# Fitting a minibinder to a DUF4253 protein

An aspartate sits on one helix of this target directly beside a leucine, putting a negative charge at the edge of an oily patch. The target is a DUF4253 domain-containing protein from Cyanophyceae, possibly just one domain of it, and its partner is an 82-residue minibinder.

Target sequence: MMKHMDLNQAFNQIRTLGTNGINCDVTTENIIERLSTWSKNFEFDVLEIDYATVKLAFKTMPKELRKFCEEVYEFCPDTIDQGYGCLMDLIEIAEAHGQQIPPENLELMEGLDPDSDDFGLEVMQRDLLRTKTLTLWWD

Starting binder: MSFSLDHLKAFIRAMLSSKGVERVRNLDKDEEEVEAFEALLDNYEGIKERLLKRAARKGVSEDDVEEVMEAAREAVEEIRRR

Predicted starting complex, target first:
């Protein structure tokens, strides 16, 4: 289990593993440049680095959180397309098979229209504020 | 719960991947995974419109998604015969 890493430690590990999202045309250096740019605007630690995954913990939040979420979506589409945008589908399938849904998942989508173009971005905003973490992955 | 949301998410990710058939064929096929496959296969029609909209954004066609579903169906049938 990895501890919080400062940026130099994180960059070294990203380079060593070759962490990338090449399926989405995101290189190892693109990831390092993006994290470096973000570090000039808000404070965060890196919690986890893997071959196609980076997890952040916010110490401060970006001032314009919705705009930041849009940047995340552009940089890492899978956060929405395979993640937050799928929440209603996951819940519908699970409920149809008699599974109970954790209340925090239901709260993330409360009052939202799952067919809205903004659904995934709204769910992301709510989850980032609640957890103070962001997981990037490129599948 | 006989399967988790993570099992379901893994299968949806395969359906939204250009390598989805390969991923389904290479998944460990324990009982929880098979039950998640069955749950998604049984409920595909209810999520189809939203799923295909996301697939199109990733350049994955409806035919590609259905090929992954067929590979999953075959995998389930093989396990259930044992």
């Amino acid at each position: 289990m990895m501890k919080h890493m400062d940026l130099n430690q994180a960059f070294n590990q990203i380079r060593t593993l070759g962490t990338n999202g090449i399926n989405c045309d995101v290189t190892t250096e693109n990831i390092i440049e993006r994290l470096s740019t973000w570090s000039k605007n808000f404070e965060f630690d890196v919690l986890e680095i893997d071959y196609a995954t980076v997890k952040l913990a916010f110490k401060t939040m970006p001032k314009e959180l919705r705009k930041f979420c849009e940047e995340v979506y552009e940089f890492c589409p899978d956060t929405i397309d395979q993640g937050y945008g799928c929440l209603m589908d996951l819940i519908e399938i699970a409920e149809a098979h008699g599974q109970q849904i954790p209340p925090e998942n239901l709260e993330l989508m409360e009052g939202l229209d799952p067919d809205s173009d903004d659904f995934g971005l709204e769910v992301m905003q709510r989850d980032l504020l609640r957890t103070k973490t962001l997981t990037l992955w490129w599948d | 719960m006989s399967f988790s949301l993570d099992h379901l998410k893994a299968f949806i990710r395969a359906m939204l991947s250009s390598k989805g058939v390969e991923r389904v064929r290479n998944l460990d096929k324990d009982e929880e995974e098979v039950e998640a496959f069955e749950a998604l296969l049984d409920n595909y029609e209810g999520i189809k419109e939203r799923l295909l909209k996301r697939a199109a954004r990733k350049g994955v066609s409806e035919d590609d998604v259905e090929e992954v579903m067929e590979a999953a169906r075959e995998a389930v049938e093989e396990i259930r015969r044992r």

All structures and binding outcomes here come from computation, not measurement.

In the starting model, the binder's first helix lies against target Cys86, Leu90 and Ile93. Its second helix reaches target Asp139, and its third runs from target His97 past Asp89 to Asp78. Each step mutates the parent, meaning the best design so far.

## Step 1: Lys9→Ala and Gly46→Lys

Q: Binder Lys9, in the first helix, rests on target Leu90, while Gly46, in the third, grazes target Glu92. In the model, do Lys9→Ala and Gly46→Lys tighten or loosen the complex?

A: They tighten it, and this design becomes the parent. Ala9 still meets Leu90, and Lys46 reaches target Ala96. Elsewhere, binder Leu8 gains target Ala94, and binder Phe3 and Ser17 form hydrogen bonds to target Gln99 and Asp139 respectively, though binder Asn43 loses its bond to target His97. Both mutations may steady their helices, but neither can be credited separately.

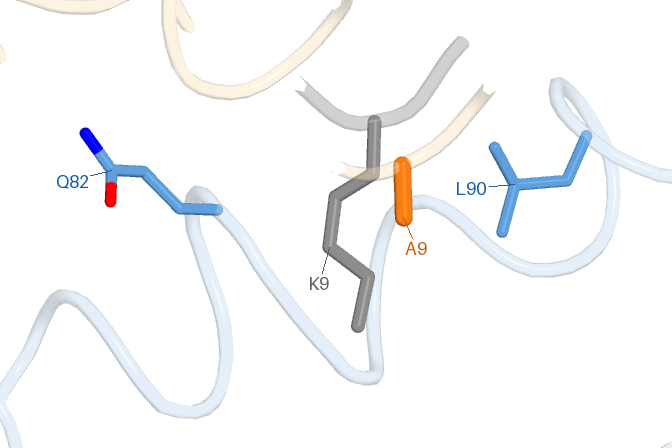
Lys9→Ala near target Gln82 and Leu90, with the old side chain gray, the new one orange and target residues blue. Only one of the repeated predictions is pictured each time, with dashes for its possible hydrogen bonds; the text goes by what most predictions agree on, which may be fewer bonds.

## Step 2: Ile47→Leu

Q: Binder Ile47, in the third helix, lies against target Asp89 and Ile93. At a best estimate, does Ile47→Leu strengthen, weaken or preserve binding?

A: It weakens binding greatly, by this estimate. Leu47 keeps Ile93 but loses Asp89, and binder Asn43 and Lys46 come away from target Ala96. Leucine branches farther from the backbone than isoleucine, which may change how the helix seats.

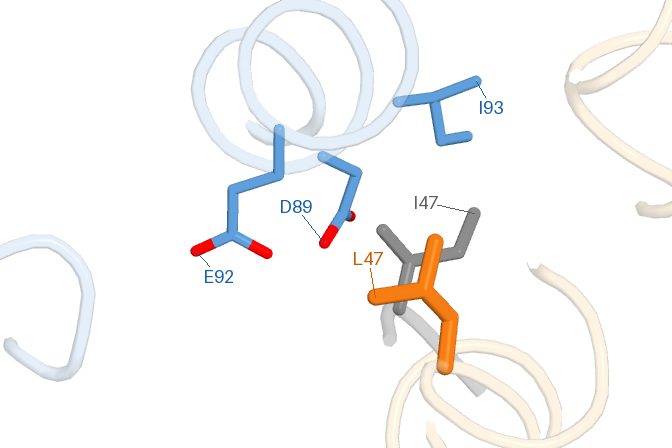
Ile47→Leu beside target Asp89, Glu92 and Ile93.

## Step 3: Leu8→Pro and Arg50→Gln

Q: In the binder's first helix, Leu8 nestles against target Leu90, Ile93 and Ala94. In its third, Arg50 forms salt bridges with target Asp89, Glu92 and Asp115. How do Leu8→Pro and Arg50→Gln change affinity?

A: They probably lower it sharply, and the model finds no reliable way to dock the binder. Proline disrupts helices and glutamine lacks the charge for salt bridges, so either could be responsible.

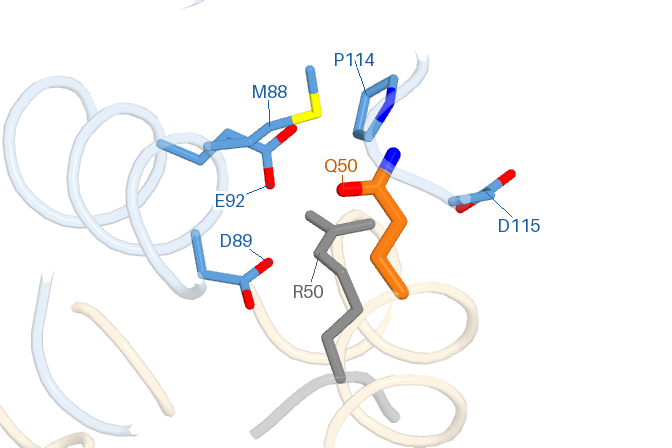
Arg50→Gln with target Met88, Asp89, Glu92, Pro114 and Asp115.

## Step 4: Lys53→Gly and Arg54→Tyr

Q: In the binder's third helix, Lys53 has no steady partner. Arg54 touches target Asp81 and Cys86, hydrogen-bonds to the Gly85 backbone and pairs with Asp89. Do Lys53→Gly and Arg54→Tyr reduce predicted binding?

A: Yes, severely, leaving the binder's placement uncertain. Tyrosine cannot replace arginine's salt bridge, and glycine may loosen the helix.

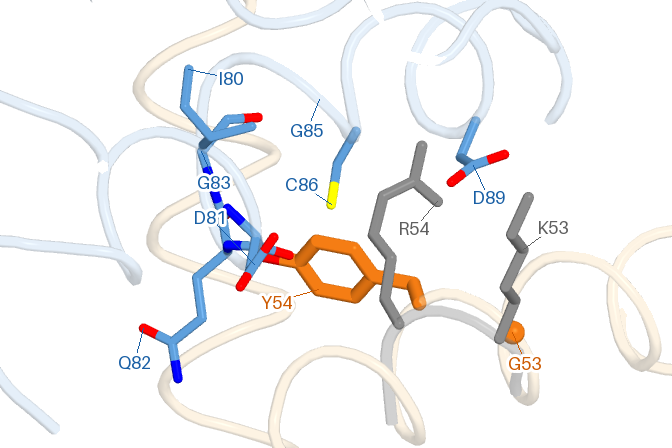
Arg54→Tyr and Lys53→Gly, overlaid on the parent's pose near target Asp81, Gly85, Cys86 and Asp89.

## Step 5: Arg50→Met and Arg54→Lys

Q: Binder Arg50 and Arg54 share target Asp89 as a salt-bridge partner. In which direction do Arg50→Met and Arg54→Lys push modelled binding?

A: Steeply downward, with no dependable bound arrangement. Methionine removes a charge, while lysine keeps one but lacks arginine's broad hydrogen-bonding tip. Either loss could matter.

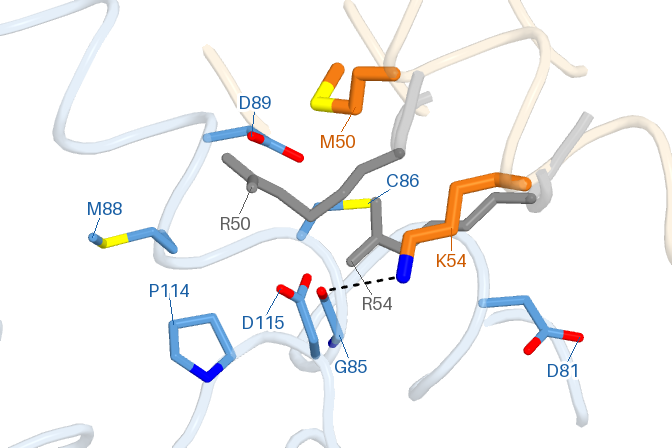
Arg54→Lys and Arg50→Met among target Asp81, Cys86, Asp89 and Asp115.

## Step 6: Leu8→Arg

Q: Binder Leu8 sits on target Leu90, Ile93 and Ala94. Does Leu8→Arg alone tighten or loosen the computed complex?

A: It loosens it drastically, and the model cannot place the binder with confidence. The likely cost is burying a charge among nonpolar side chains.

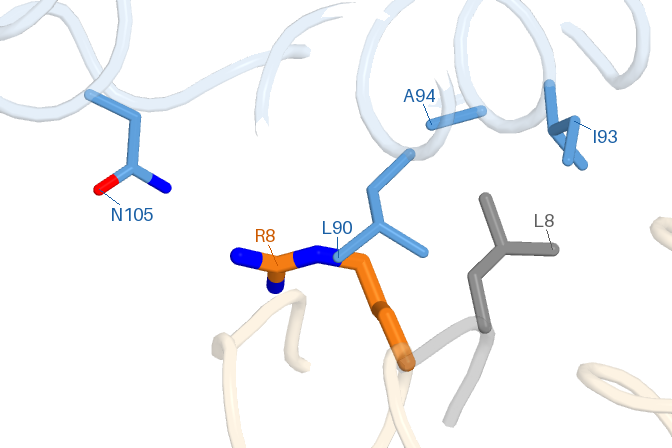
Leu8→Arg facing target Leu90, Ile93, Ala94 and Asn105.

## Step 7: Arg50→Ala and Arg57→Tyr

Q: Binder Arg50 pairs with target Asp89, Glu92 and Asp115, and Arg57, two turns along, with target Asp81. Would Arg50→Ala and Arg57→Tyr strengthen, weaken or preserve binding?

A: They weaken it heavily, by this estimate, and no trustworthy pose emerges. Both strip positive charge from a helix facing acidic residues, which plausibly explains the drop.

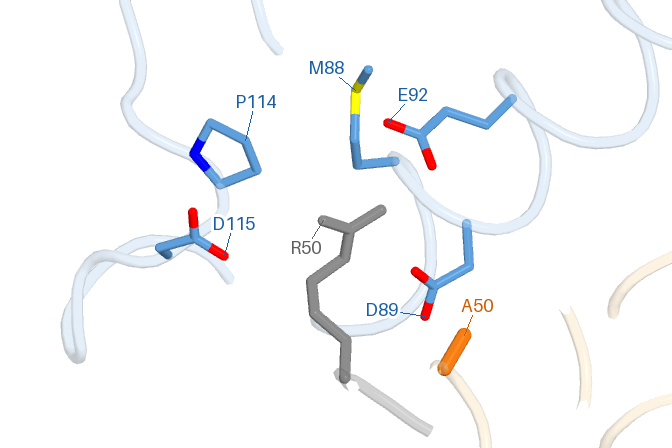
Arg50→Ala, overlaid on the parent's pose near target Asp89, Glu92 and Asp115.

## Step 8: Glu33→Ser

Q: Binder Glu33, in the third helix, makes no lasting contact with the target. How does Glu33→Ser change predicted affinity?

A: It probably raises it, and the mutation joins the parent. Ser33 has no steady partner either. Binder Arg13 gains a backbone hydrogen bond to target Gln82, while binder Leu8 loses target Ala94. These contacts do not clearly explain the gain, though shedding negative charge may ease repulsion from an acidic target.

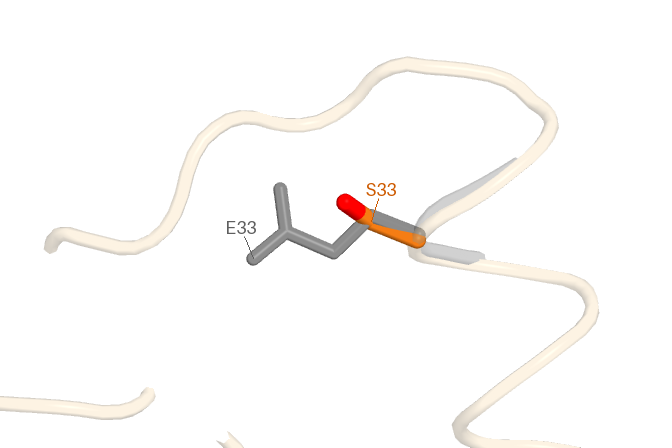
Glu33→Ser, with no target residue near enough to draw.

## Step 9: Phe3→Leu and Arg13→Leu

Q: Phe3, in the binder's opening loop, touches target Ala94, His97 and Gln99. Arg13, in its first helix, leans on target Gln82 and Trp137. Do Phe3→Leu and Arg13→Leu reduce binding?

A: Yes, in the prediction. Leu3 keeps the backbone hydrogen bond to Gln99 but no longer packs against it. Leu13 trades Trp137 for target Asp139 and loses the hydrogen bond to Gln82. Binder Leu5 also leaves target Leu90 and Asn105, suggesting a less snug first helix.

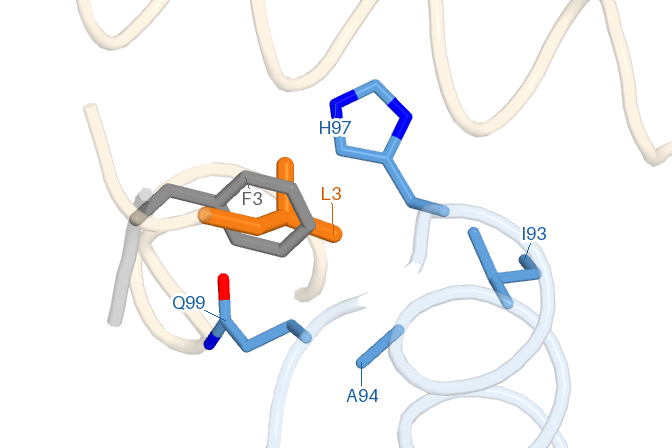
Phe3→Leu beside target Ile93, Ala94, His97 and Gln99.

## Step 10: Arg23→Asp and Ala39→His

Q: Binder Arg23, in the second helix, forms a salt bridge with target Asp139, and Ala39, in the third, touches target His97. Which way do Arg23→Asp and Ala39→His push computed binding?

A: Far downward. His39 adds a hydrogen bond to His97, but Asp23 has no steady contact. Reversing the charge near Asp139 is a plausible cause, although the bulkier histidine may contribute.

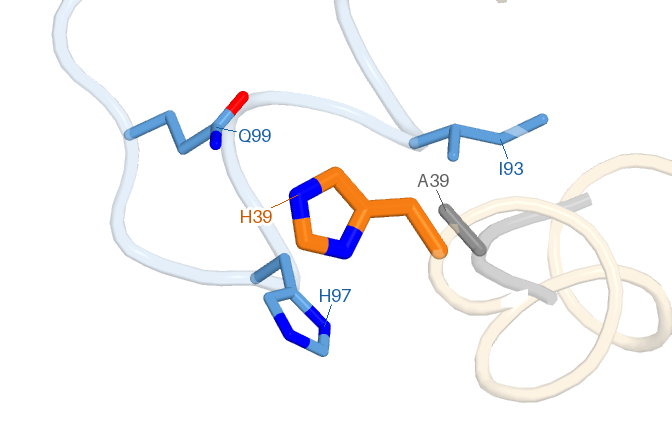
Ala39→His near target Ile93, His97 and Gln99.

## Step 11: Lys19→Thr and Arg50→Tyr

Q: Lys19, in a binder loop, brushes target Asn23, and binder Arg50 now pairs with target Asp89 and Glu92. Do Lys19→Thr and Arg50→Tyr tighten or loosen the modelled complex?

A: They loosen it greatly, and its geometry becomes unreliable. Since Lys19 hardly engages the target, losing Arg50's salt bridges is the likelier reason.

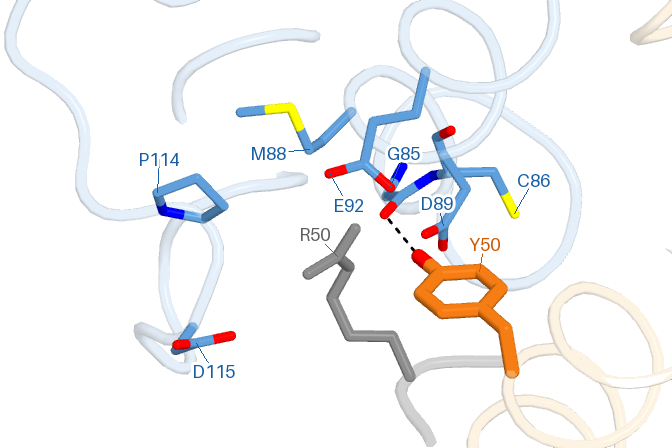
Arg50→Tyr among target Met88, Asp89, Glu92 and Asp115.

## Step 12: Met1→Ile and Lys19→Arg

Q: Binder loop residues Met1 and Lys19 only skim target Gln99 and Asn23 respectively. Are Met1→Ile and Lys19→Arg expected to strengthen, weaken or preserve binding?

A: They roughly preserve it, by this estimate, so the parent stays. Ile1 still skims Gln99, Arg19 grazes target Asn23 and Asp139, and binder Leu16 gains a backbone hydrogen bond to target Gln82. These fringe positions seem to tolerate similar side chains.

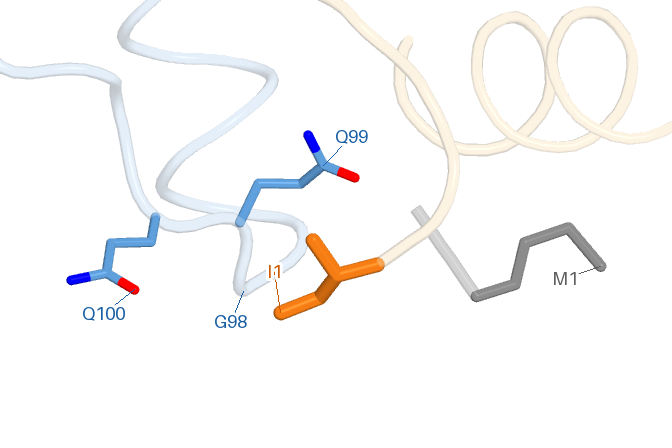
Met1→Ile near target Gly98, Gln99 and Gln100.

## Step 13: Phe3→His and Ile47→Lys

Q: Binder Phe3 contacts target Ala94, His97 and Gln99, while binder Ile47 meets target Asp89 and Ile93. How do Phe3→His and Ile47→Lys change affinity?

A: Predicted affinity falls sharply, with no convincing docked structure. Lysine might seem a match for Asp89, but both mutations put polar groups where nonpolar packing is probably preferred.

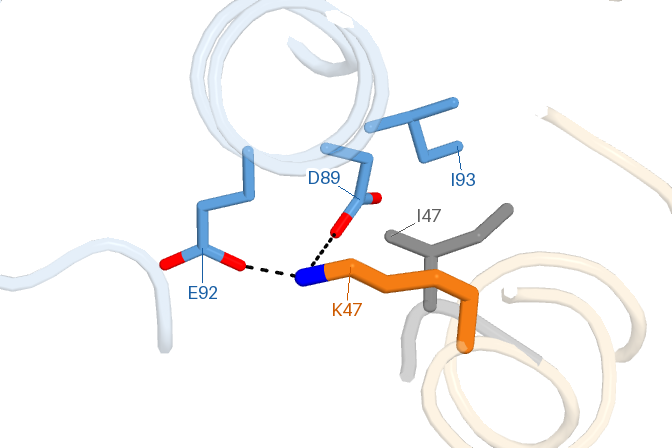
Ile47→Lys beside target Asp89, Glu92 and Ile93.

## Step 14: Arg50→Met and Arg57→Asn

Q: Binder Arg50 bridges to target Asp89 and Glu92, and Arg57 to target Asp81. Do Arg50→Met and Arg57→Asn reduce modelled binding?

A: Yes, by a wide margin, and the binder's position is left in doubt. Methionine offers length and asparagine polarity, but these acidic partners apparently call for charge.

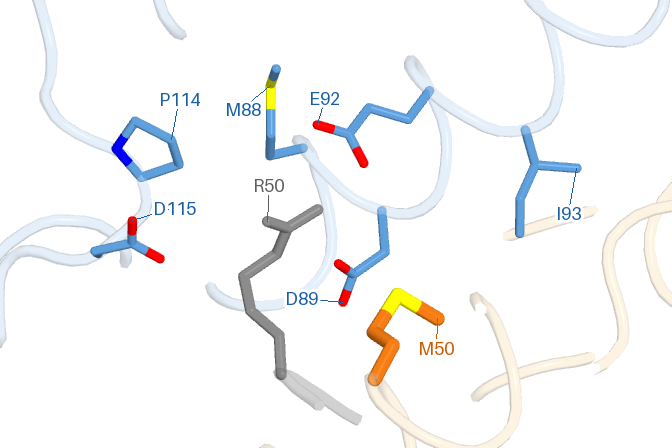
Arg50→Met, overlaid on the parent's pose near target Asp89, Glu92, Ile93 and Asp115.

## Step 15: Phe3→Tyr and Arg57→Glu

Q: Binder Phe3 rests against target Ala94, His97 and Gln99, and binder Arg57 pairs with target Asp81. In which direction do Phe3→Tyr and Arg57→Glu push predicted binding?

A: Downward. Tyr3 gains a hydrogen bond to His97 but loses Ala94. Glu57 finds no stable partner, and neighbouring Lys58 stops packing against Asp81. Repulsion between Glu57 and Asp81 is a reasonable suspect, though tyrosine may share the blame.

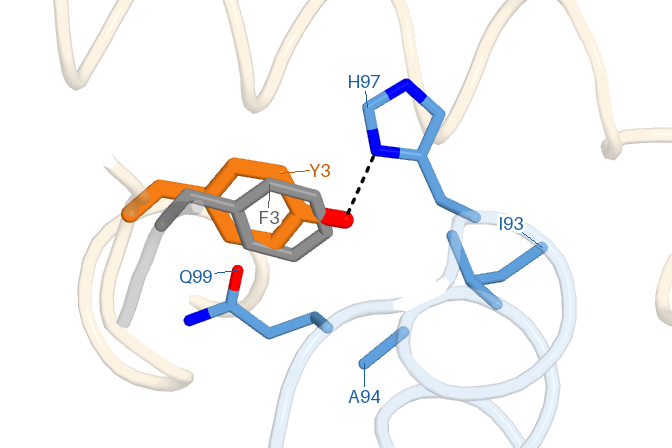
Phe3→Tyr with target Ile93, Ala94, His97 and Gln99.

## Step 16: Leu40→Thr and Asn43→Met

Q: In the binder's third helix, Leu40 just reaches target Ile93, and Asn43 lies on target Ile93 and Ala96. In the model, do Leu40→Thr and Asn43→Met tighten or loosen the complex?

A: They tighten it, and both are carried forward. Thr40 settles against Ile93, while Met43 spreads across target Glu92, Ile93, Ala96 and His97. Binder Asp42 gains a hydrogen bond to His97, although binder Phe3, Lys46 and Ile47 lose target Ala94, Ala96 and Ile93 respectively. Flexible, nonpolar methionine may cover this surface better, but its effect cannot be separated from threonine's.

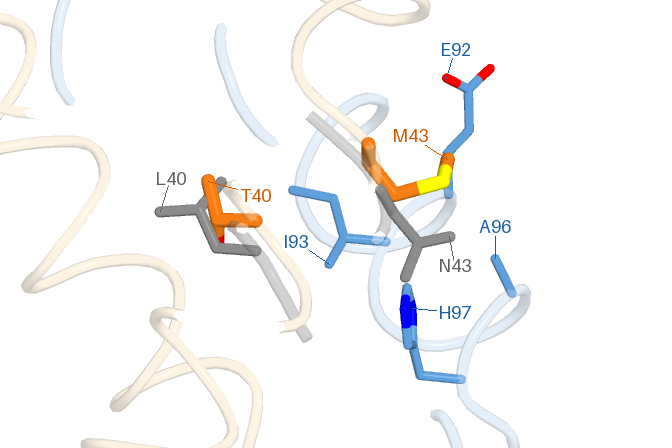
Asn43→Met and Leu40→Thr against target Glu92, Ile93, Ala96 and His97.

## Step 17: Phe3→Tyr and Ala9→Ile

Q: Binder Phe3 now touches target His97 and Gln99, and binder Ala9 sits on target Leu90. At a best estimate, do Phe3→Tyr and Ala9→Ile strengthen, weaken or preserve binding?

A: They weaken it greatly, by this estimate. Tyr3 keeps Gln99 but loses His97. Ile9 holds Leu90 while binder Leu5 and Leu8 lose it, as if the larger side chain props the helix away. Tyrosine also appears in step 15's decline, so it remains a suspect.

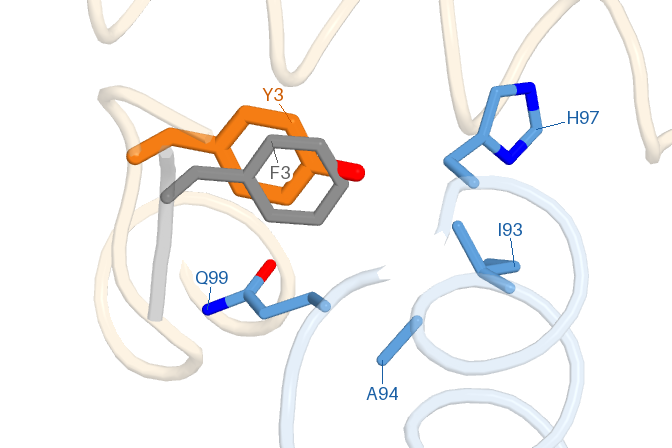
Phe3→Tyr near target Ile93, Ala94, His97 and Gln99.

## What this target wants

The best design comes from step 16 and carries Lys9→Ala, Glu33→Ser, Leu40→Thr, Asn43→Met and Gly46→Lys. It is predicted to be far better than the start, with a confidently modelled interface.

Final binder: MSFSLDHLAAFIRAMLSSKGVERVRNLDKDEESVEAFEATLDMYEKIKERLLKRAARKGVSEDDVEEVMEAAREAVEEIRRR

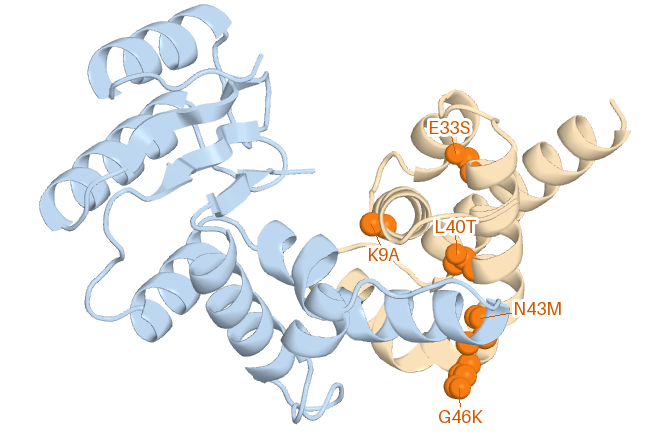
The final complex, with the target pale blue, the binder pale orange and side chains that differ from the start as orange spheres.

The predictions favor positive charge facing the target's acids. Binder Arg50 and Arg54 converge on target Asp89, while binder Arg57, Lys58 and Arg23 meet target Asp81, Asp78 and Asp139 respectively. Every variant replacing one of these arginines fares worse, although each carries a second mutation.

They also favor closely fitted nonpolar side chains. Binder Leu5, Leu8, Ala9 and Ile12 gather around target Leu90, and binder Met43, alongside Thr40, covers target Ile93. At the edges, the best design keeps Phe3 against target His97 and Gln99, and Arg13 against target Gln82 and Trp137. Away from the interface, serine is preferred to glutamate at binder position 33.

The predictions argue against a charge at binder position 8, acidic residues opposite the target's aspartates and, less certainly, a branched side chain at position 9. Even a conservative swap deserves caution: at binder position 47, the model strongly prefers isoleucine to leucine.